User: The target is an LRRCT domain-containing protein from Salmoninae.

Target sequence: MTDMTRGTDDVLIFTQNQFSSLTWSSYSHFPELYEIDLSHNTIPEVPLSPGPILPTLGVLRLVGNRIRTLPPHSFRATPGLLELYLDQNILETLDDLSFSGLRLLQILELSQNRISVLPPLMFRSLPAIETLVLEQNHIRTMPDQWFSAKPEVPYTYLSQNPWACFCKVHSLV

Starting minibinder sequence: MARIDESDPRMRRLIAGLIHITREQGADSMNYRVIMPDRDGRIQEYEIEVYRDDGRLRYRDRDVRR

Structure prediction before any mutation:
């Protein structure tokens, strides 16, 4: 038996609790924590961390908060994420390194934000990405060769953006 | 919905964490839904209220049927 102390994963659901901040170290009280749902709170930012605080966290839901930006290394505290839900925030800008370190991330949900510019090197940080949802943003153009660094293009959902004419049809799902 | 088992050290650690988070947010009351295994390894769902009473944070099972 490889891990007797790691029985089943814990899920903490804090939806609609008017949380105004996120502090990673507060969740170290929960050693078996796999999923946190902080959807529909008033969190304005993802706090920076010097290193991993919750390395076993697999799912983070921050749907419907007030997050405006994601600086480089915003998820250094949670390097084991498989799924990250940031839809229904107020994100305007992303950085090439916003998601750096998320080597296992499979699902990134960014729909219903205010994103207008896609950082051209973002996918270098996401080697395992399978699904990217960018619907209902303000995106007008796709960076040249945005998917070229990946042998398989992730399922990418791009509807309901003000795409300029002559965008690549394959990139619009 | 399972009831809080105060004899379970995993539950006690969870409750301490919920009290810490409630205090950190400066709240007088918070409701938490928690999914975790019980002492027999069976997955259970709990509804837990952390609330302030006489200046101290306390906890109880929350009745969500109302």

Reply: Every structure and binding outcome discussed here is a computational prediction rather than a measurement.

User: What verdict would you give the binder mutation M30→A?

Reply: Favourable; predicted binding goes up. In the binder's first strand, M30 lies against target N17 and F19, while alanine keeps only F19. Nearby, binder Y32 gains contact with F19, and binder N31 gains a backbone hydrogen bond to target T15. A smaller side chain may let the strand settle closer. This candidate becomes the template, the best design so far, on which further mutations are made.

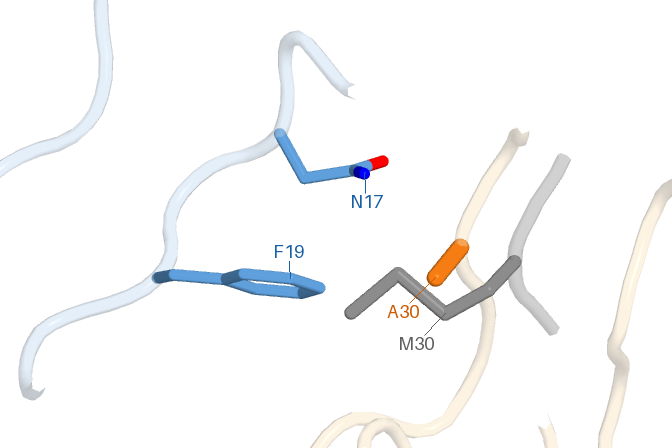
M30→A beside target N17 and F19, with the old side chain gray, the new one orange and target residues blue. Each close-up shows one of several predicted models, with close polar atoms joined by dashes; only those that persist from model to model count as bonds in the text.

User: Does binding survive Y32→F and M36→R intact?

Reply: Yes, and it is predicted to improve. On the same strand, binder position 32 trades target T15 for F14 and keeps F19, giving it aromatic partners. Binder position 36 leaves target V11 and, as arginine, forms salt bridges with target D10 and E32. Both changes suit their surroundings, so neither can take sole credit. Both enter the template.

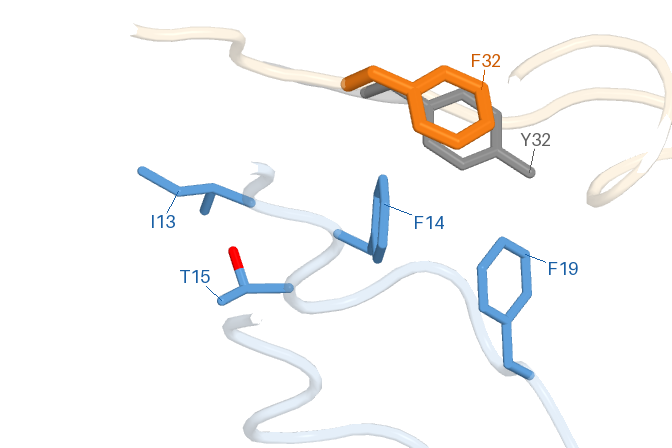
Y32→F with target I13, F14, T15 and F19.

User: Is binding lower or higher after E24→K and F32→W?

Reply: Much lower, the predictions say. Binder E24, in the first helix, touches target T23 and hydrogen-bonds to S26, whereas lysine only grazes S26. Tryptophan keeps the contacts with target F14 and F19. The lost bond or the larger ring could be responsible, and the template stands.

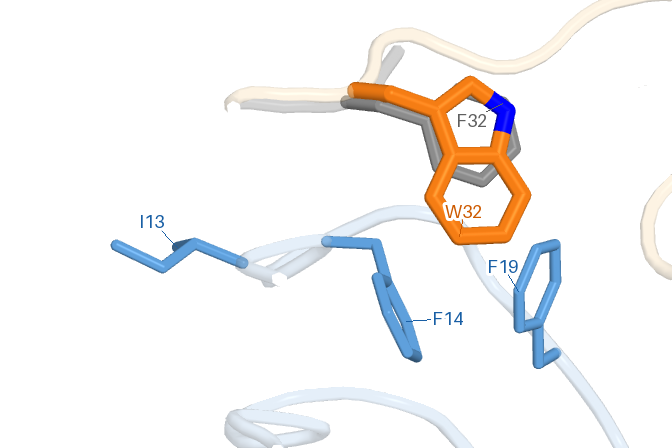
F32→W with target I13, F14 and F19.

User: Does R62→A weaken binding?

Reply: No, predicted binding looks about the same. This binder loop position makes no lasting contact with the target as either residue, which probably explains the indifference. The template keeps R62.

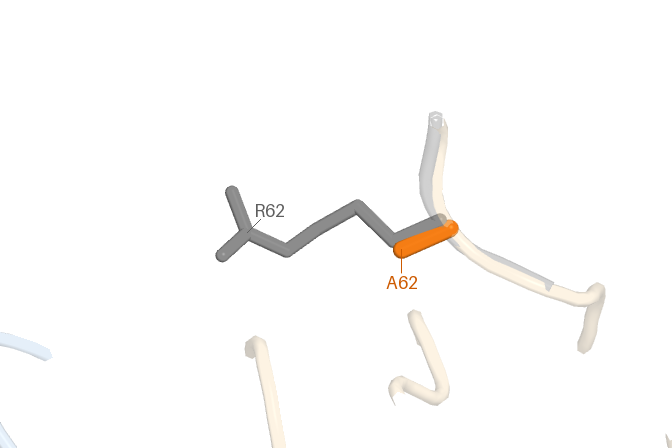
R62→A, with no target residue near enough to draw.

User: Characterise the binding outcome of I21→V, I35→G and P37→A.

Reply: Severely impaired binding is predicted. From the helix, binder I21 nestles among target F14, F19, Y27 and F30; the shorter valine loses F14 and F30, though it touches S26. In the strand, glycine keeps the backbone pairing with target V11 but has no side chain to rest against it. Binder position 37 exchanges contact with target G7 and T8 for a backbone bond to D9. Thinner hydrophobic packing is a plausible cause, and none of these is kept.

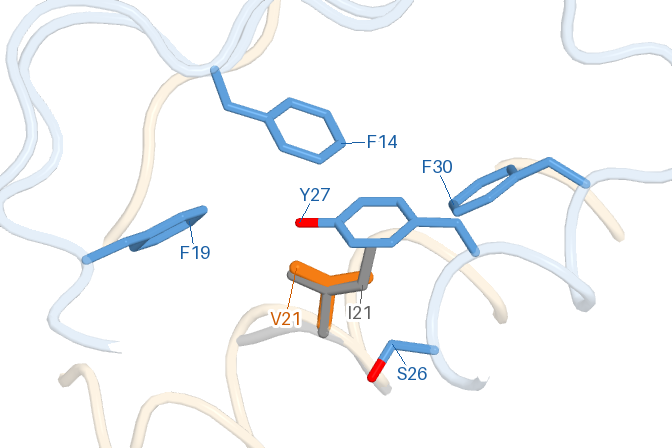
I21→V with target F14, F19, S26, Y27 and F30.

User: Are R33→F and R36→S tolerated without loss of affinity?

Reply: No, predicted affinity drops. Binder position 33 keeps its backbone pairing and side-chain contact with target I13. Serine at 36, however, only brushes target D10 and gives up the salt bridges to D10 and E32. That loss is the more visible explanation, though it is not isolated. Both arginines stay.

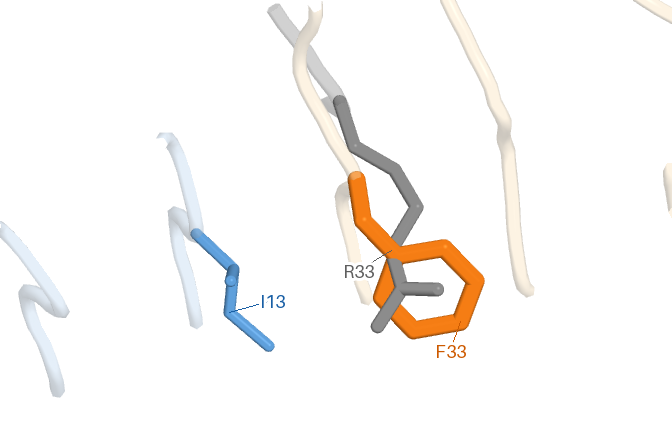
R33→F beside target I13.

User: What is your verdict on E24→Y, Q25→H and V34→M?

Reply: Strongly unfavourable; modelled binding falls and the binder adopts a different pose. Binder E24 loses its hydrogen bond to target S26, and Q25 loses those to target S20 and S21; neither replacement holds on to the target. Strand position 34 moves from target L12 to N17 and F19. The polar contacts may help fix the pose, and the template retains them.

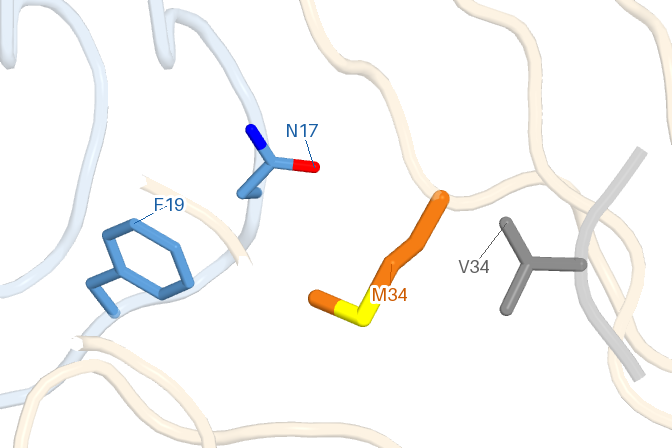
V34→M with target N17 and F19, the old binder overlaid on the new pose.

User: Does binding come through R13→N and Q25→L intact?

Reply: No, it is predicted to weaken sharply. Binder R13, in the helix, has no stable target partner, and asparagine only skims target H29. Leucine at 25 still touches target F19 but cannot reproduce glutamine's hydrogen bonds to the S20 and S21 backbone or the S21 side chain. Binder I21 and F32 also lose F19. The candidate is set aside.

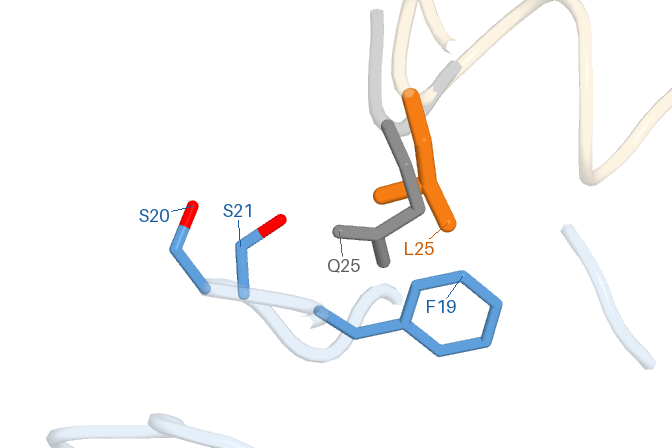
Q25→L with target F19, S20 and S21.

User: Is binding lower or higher after Q25→A alone?

Reply: Far lower in the prediction. Alanine also keeps target F19 while losing the bonds to S20 and S21, and binder R10 loses its salt bridges to target D10 and E32. This single mutation shows that Q25 matters in its own right, probably because its amide anchors the helix to that target loop. Q25 stays.

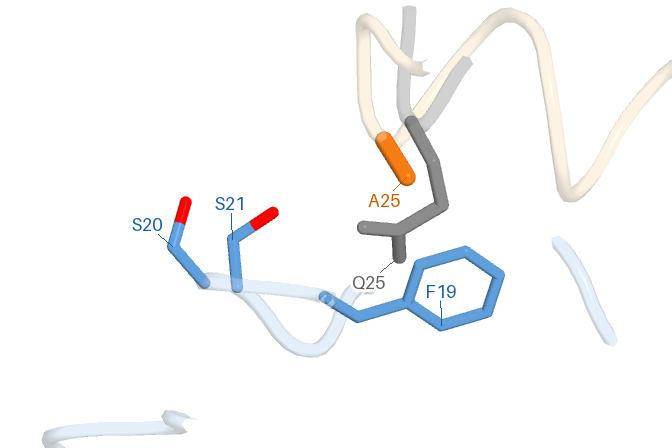
Q25→A with target F19, S20 and S21.

User: Do G26→N, F32→I and R56→E weaken binding?

Reply: No, they greatly strengthen predicted binding. Binder positions 26, in a loop, and 56, in the third strand, stay clear of the target before and after. Isoleucine at 32 keeps target F14 and gives up F19, while binder L18 gains F14. Binder H20 loses its hydrogen bond to target S26, and R36 its salt bridge to target E32.

These contacts do not account for so large a gain. Isoleucine suits strands, and the other mutations might help the fold, but their contributions cannot be separated. All three join the template.

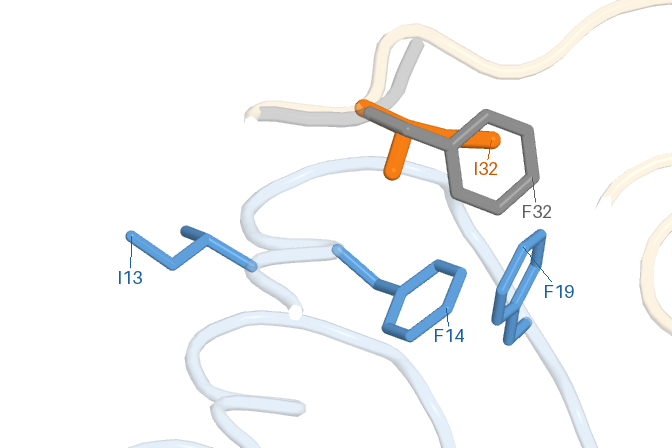
F32→I with target I13, F14 and F19.

User: Characterise the binding outcome of I32→E and I35→M.

Reply: Computed binding is heavily impaired. Methionine preserves the binder strand's contacts with target V11 and I13, and glutamate still touches target F14. With so little change in contacts, the cause is uncertain, though a charge against a phenyl ring is probably costly. Both isoleucines remain.

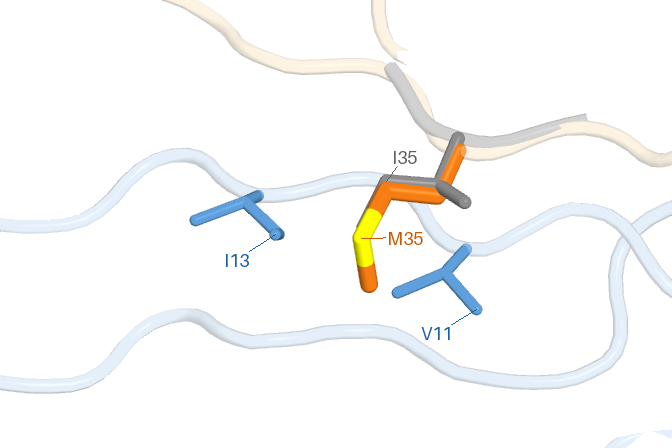
I35→M with target V11 and I13.

User: Are G17→F, L18→I and R36→Y tolerated without loss of affinity?

Reply: No, affinity is expected to fall. In the binder helix, G17 only grazes target H29 and F30, while phenylalanine reaches L12, S26, Y27 and F30. But binder position 18 loses target F14 and F30, and tyrosine at 36 touches target D10 without a salt bridge. The added bulk may displace useful contacts, since binder H20 also leaves target S26 and H29. The template is unchanged.

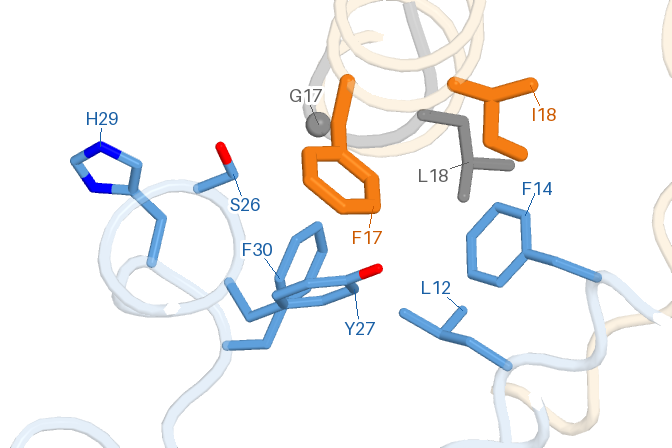
G17→F and L18→I with target L12, F14, S26, Y27, H29 and F30.

User: What verdict would you give L18→K and N31→S?

Reply: Very unfavourable; predicted binding goes far down. In the template, binder L18 rests against target F14 and F30, and binder N31 makes a backbone hydrogen bond to target N17. The candidate cannot be placed reliably, so its contacts are unknown. A charge in that aromatic patch is a reasonable suspect. Neither mutation is kept.

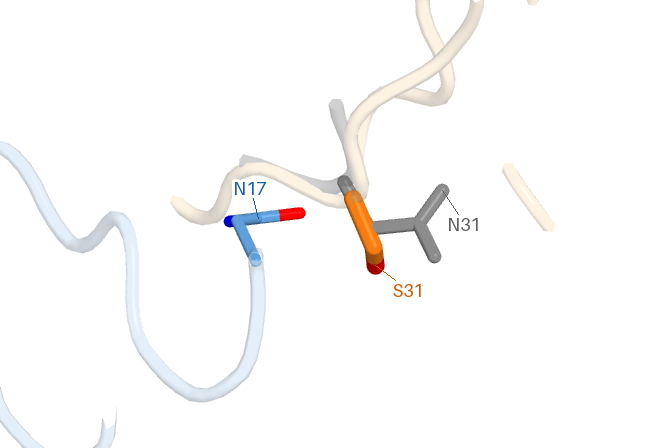
N31→S beside target N17.

User: Does binding survive R10→K, E24→D and Q25→M intact?

Reply: No, modelled binding weakens. Lysine at binder helix position 10 loses the salt bridges to target D10 and E32. Aspartate at 24 keeps the hydrogen bond to target S26 and adds backbone bonds to S21 and T23. Methionine at 25 spreads over target F19, S21, L22, Y27 and L38, but lacks glutamine's hydrogen bonds. The new contacts apparently fail to repay the losses, so the template stands.

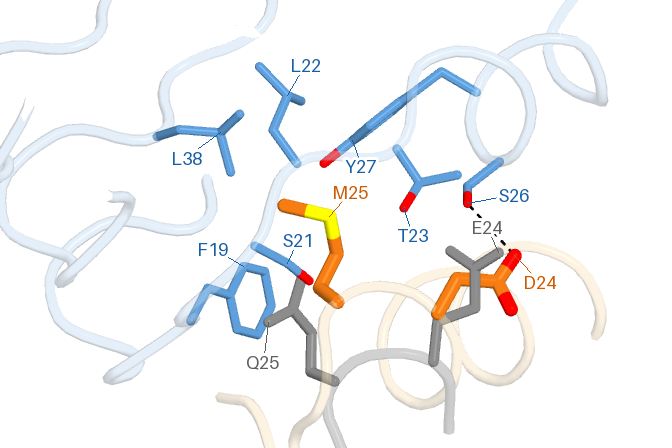
Q25→M and E24→D with target F19, S21, L22, T23, S26, Y27 and L38.

User: Is binding lower or higher after I21→L and P37→A?

Reply: Much lower, as computed. Binder I21 normally fits among target F14, F19, Y27 and F30, and binder P37 touches target T8, but no dependable binding arrangement emerges for this candidate. The aromatic cluster may need isoleucine's particular branching. However, both replacements of I21 come with P37→A, so losing the proline could equally matter. Both residues stay.

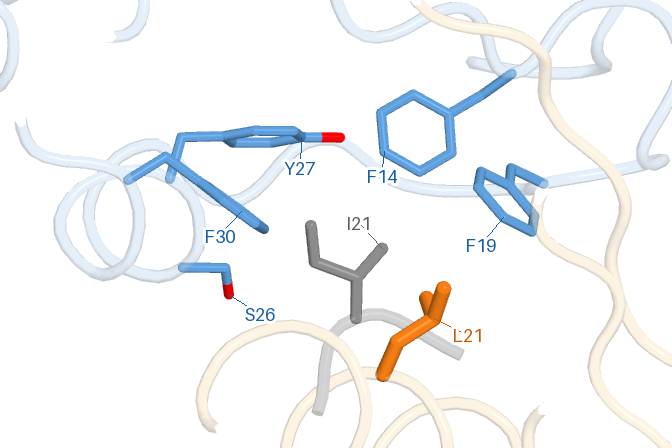
I21→L with target F14, F19, S26, Y27 and F30, the variant overlaid on the earlier design's pose.

User: Do A30→M and I32→Y weaken binding?

Reply: Yes, greatly, according to the predictions. Both restore the binder's starting residues. Methionine regains target N17 alongside F19, and tyrosine touches target F14 as isoleucine does. No lost contact explains the drop, but it agrees with the earlier benefit of M30→A and suggests that this stretch of strand prefers compact side chains. The template keeps A30 and I32.

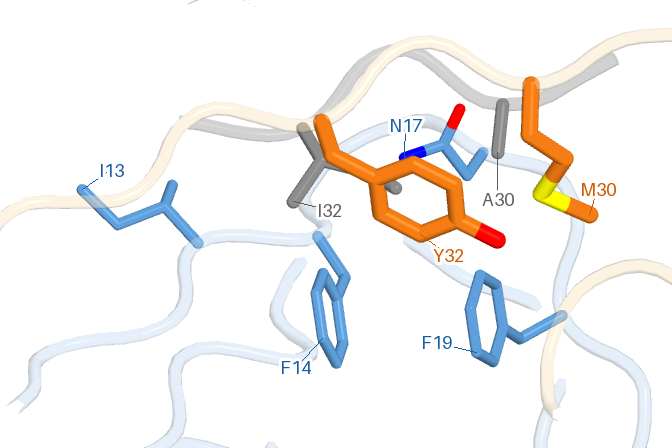
A30→M and I32→Y with target I13, F14, N17 and F19.

User: Characterise the binding outcome of L18→A.

Reply: Badly impaired binding is predicted, along with a changed pose. Binder L18 lies against target F14 and F30, whereas alanine only brushes target L12. As a lone mutation, this shows that the leucine matters, probably by filling space beside those rings and holding the helix in place. L18 stays.

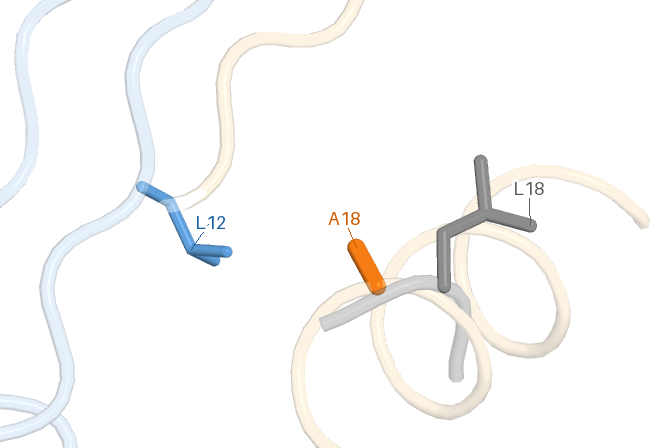
L18→A beside target L12, the old binder overlaid on the new pose.

User: Are L18→W and A30→Q tolerated without loss of affinity?

Reply: No, much of the predicted affinity is lost. Tryptophan at binder position 18 keeps target F30 but loses F14. Glutamine at binder position 30 reaches target F14 and N17 as well as F19. Either larger side chain might disturb the fit around F14, and neither is kept.

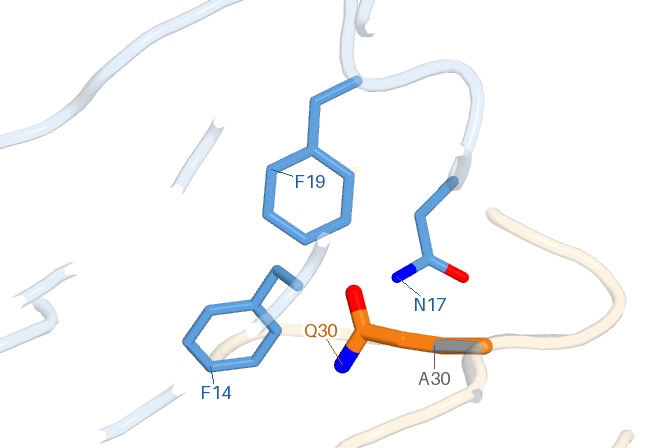
A30→Q with target F14, N17 and F19.

User: Which design is best overall?

Reply: The template carrying G26→N, M30→A, Y32→I, M36→R and R56→E relative to the start. Its predicted binding is far better than the starting design's, and its interface is modelled with confidence.

Final sequence: MARIDESDPRMRRLIAGLIHITREQNADSANIRVIRPDRDGRIQEYEIEVYRDDGELRYRDRDVRR

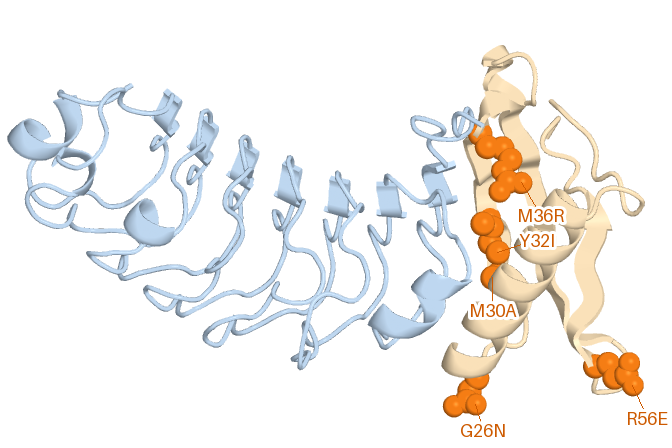
The final complex, with the target pale blue, the binder pale orange and side chains that differ from the start as orange spheres.

User: What does this target want from a binder?

Reply: The predictions favour a helix and a strand that together cover the target's aromatic patch of F14, F19, Y27 and F30. On the binder helix, they favour medium-sized hydrophobic side chains, L18 and I21, with L14 against target F30. They also favour Q25 hydrogen-bonding to target S20 and S21, and an acidic residue at 24 bonding to target S26.

On the binder strand, they favour backbone pairing from positions 33 and 35 to target I13 and V11, a small A30 beside target F19, and compact hydrophobic residues at 32, 34 and 35. Binder R10 and R36 complement the acidic patch of target D10 and E32. The evidence is clearest for L18, Q25 and A30, which are each changed alone; the other preferences are inferred from contacts and combined mutations.

The predictions argue against shrinking or enlarging L18, putting charges against the aromatic patch, adding bulk at binder positions 30 and 32, and trading Q25's hydrogen bonds for hydrophobic contact alone.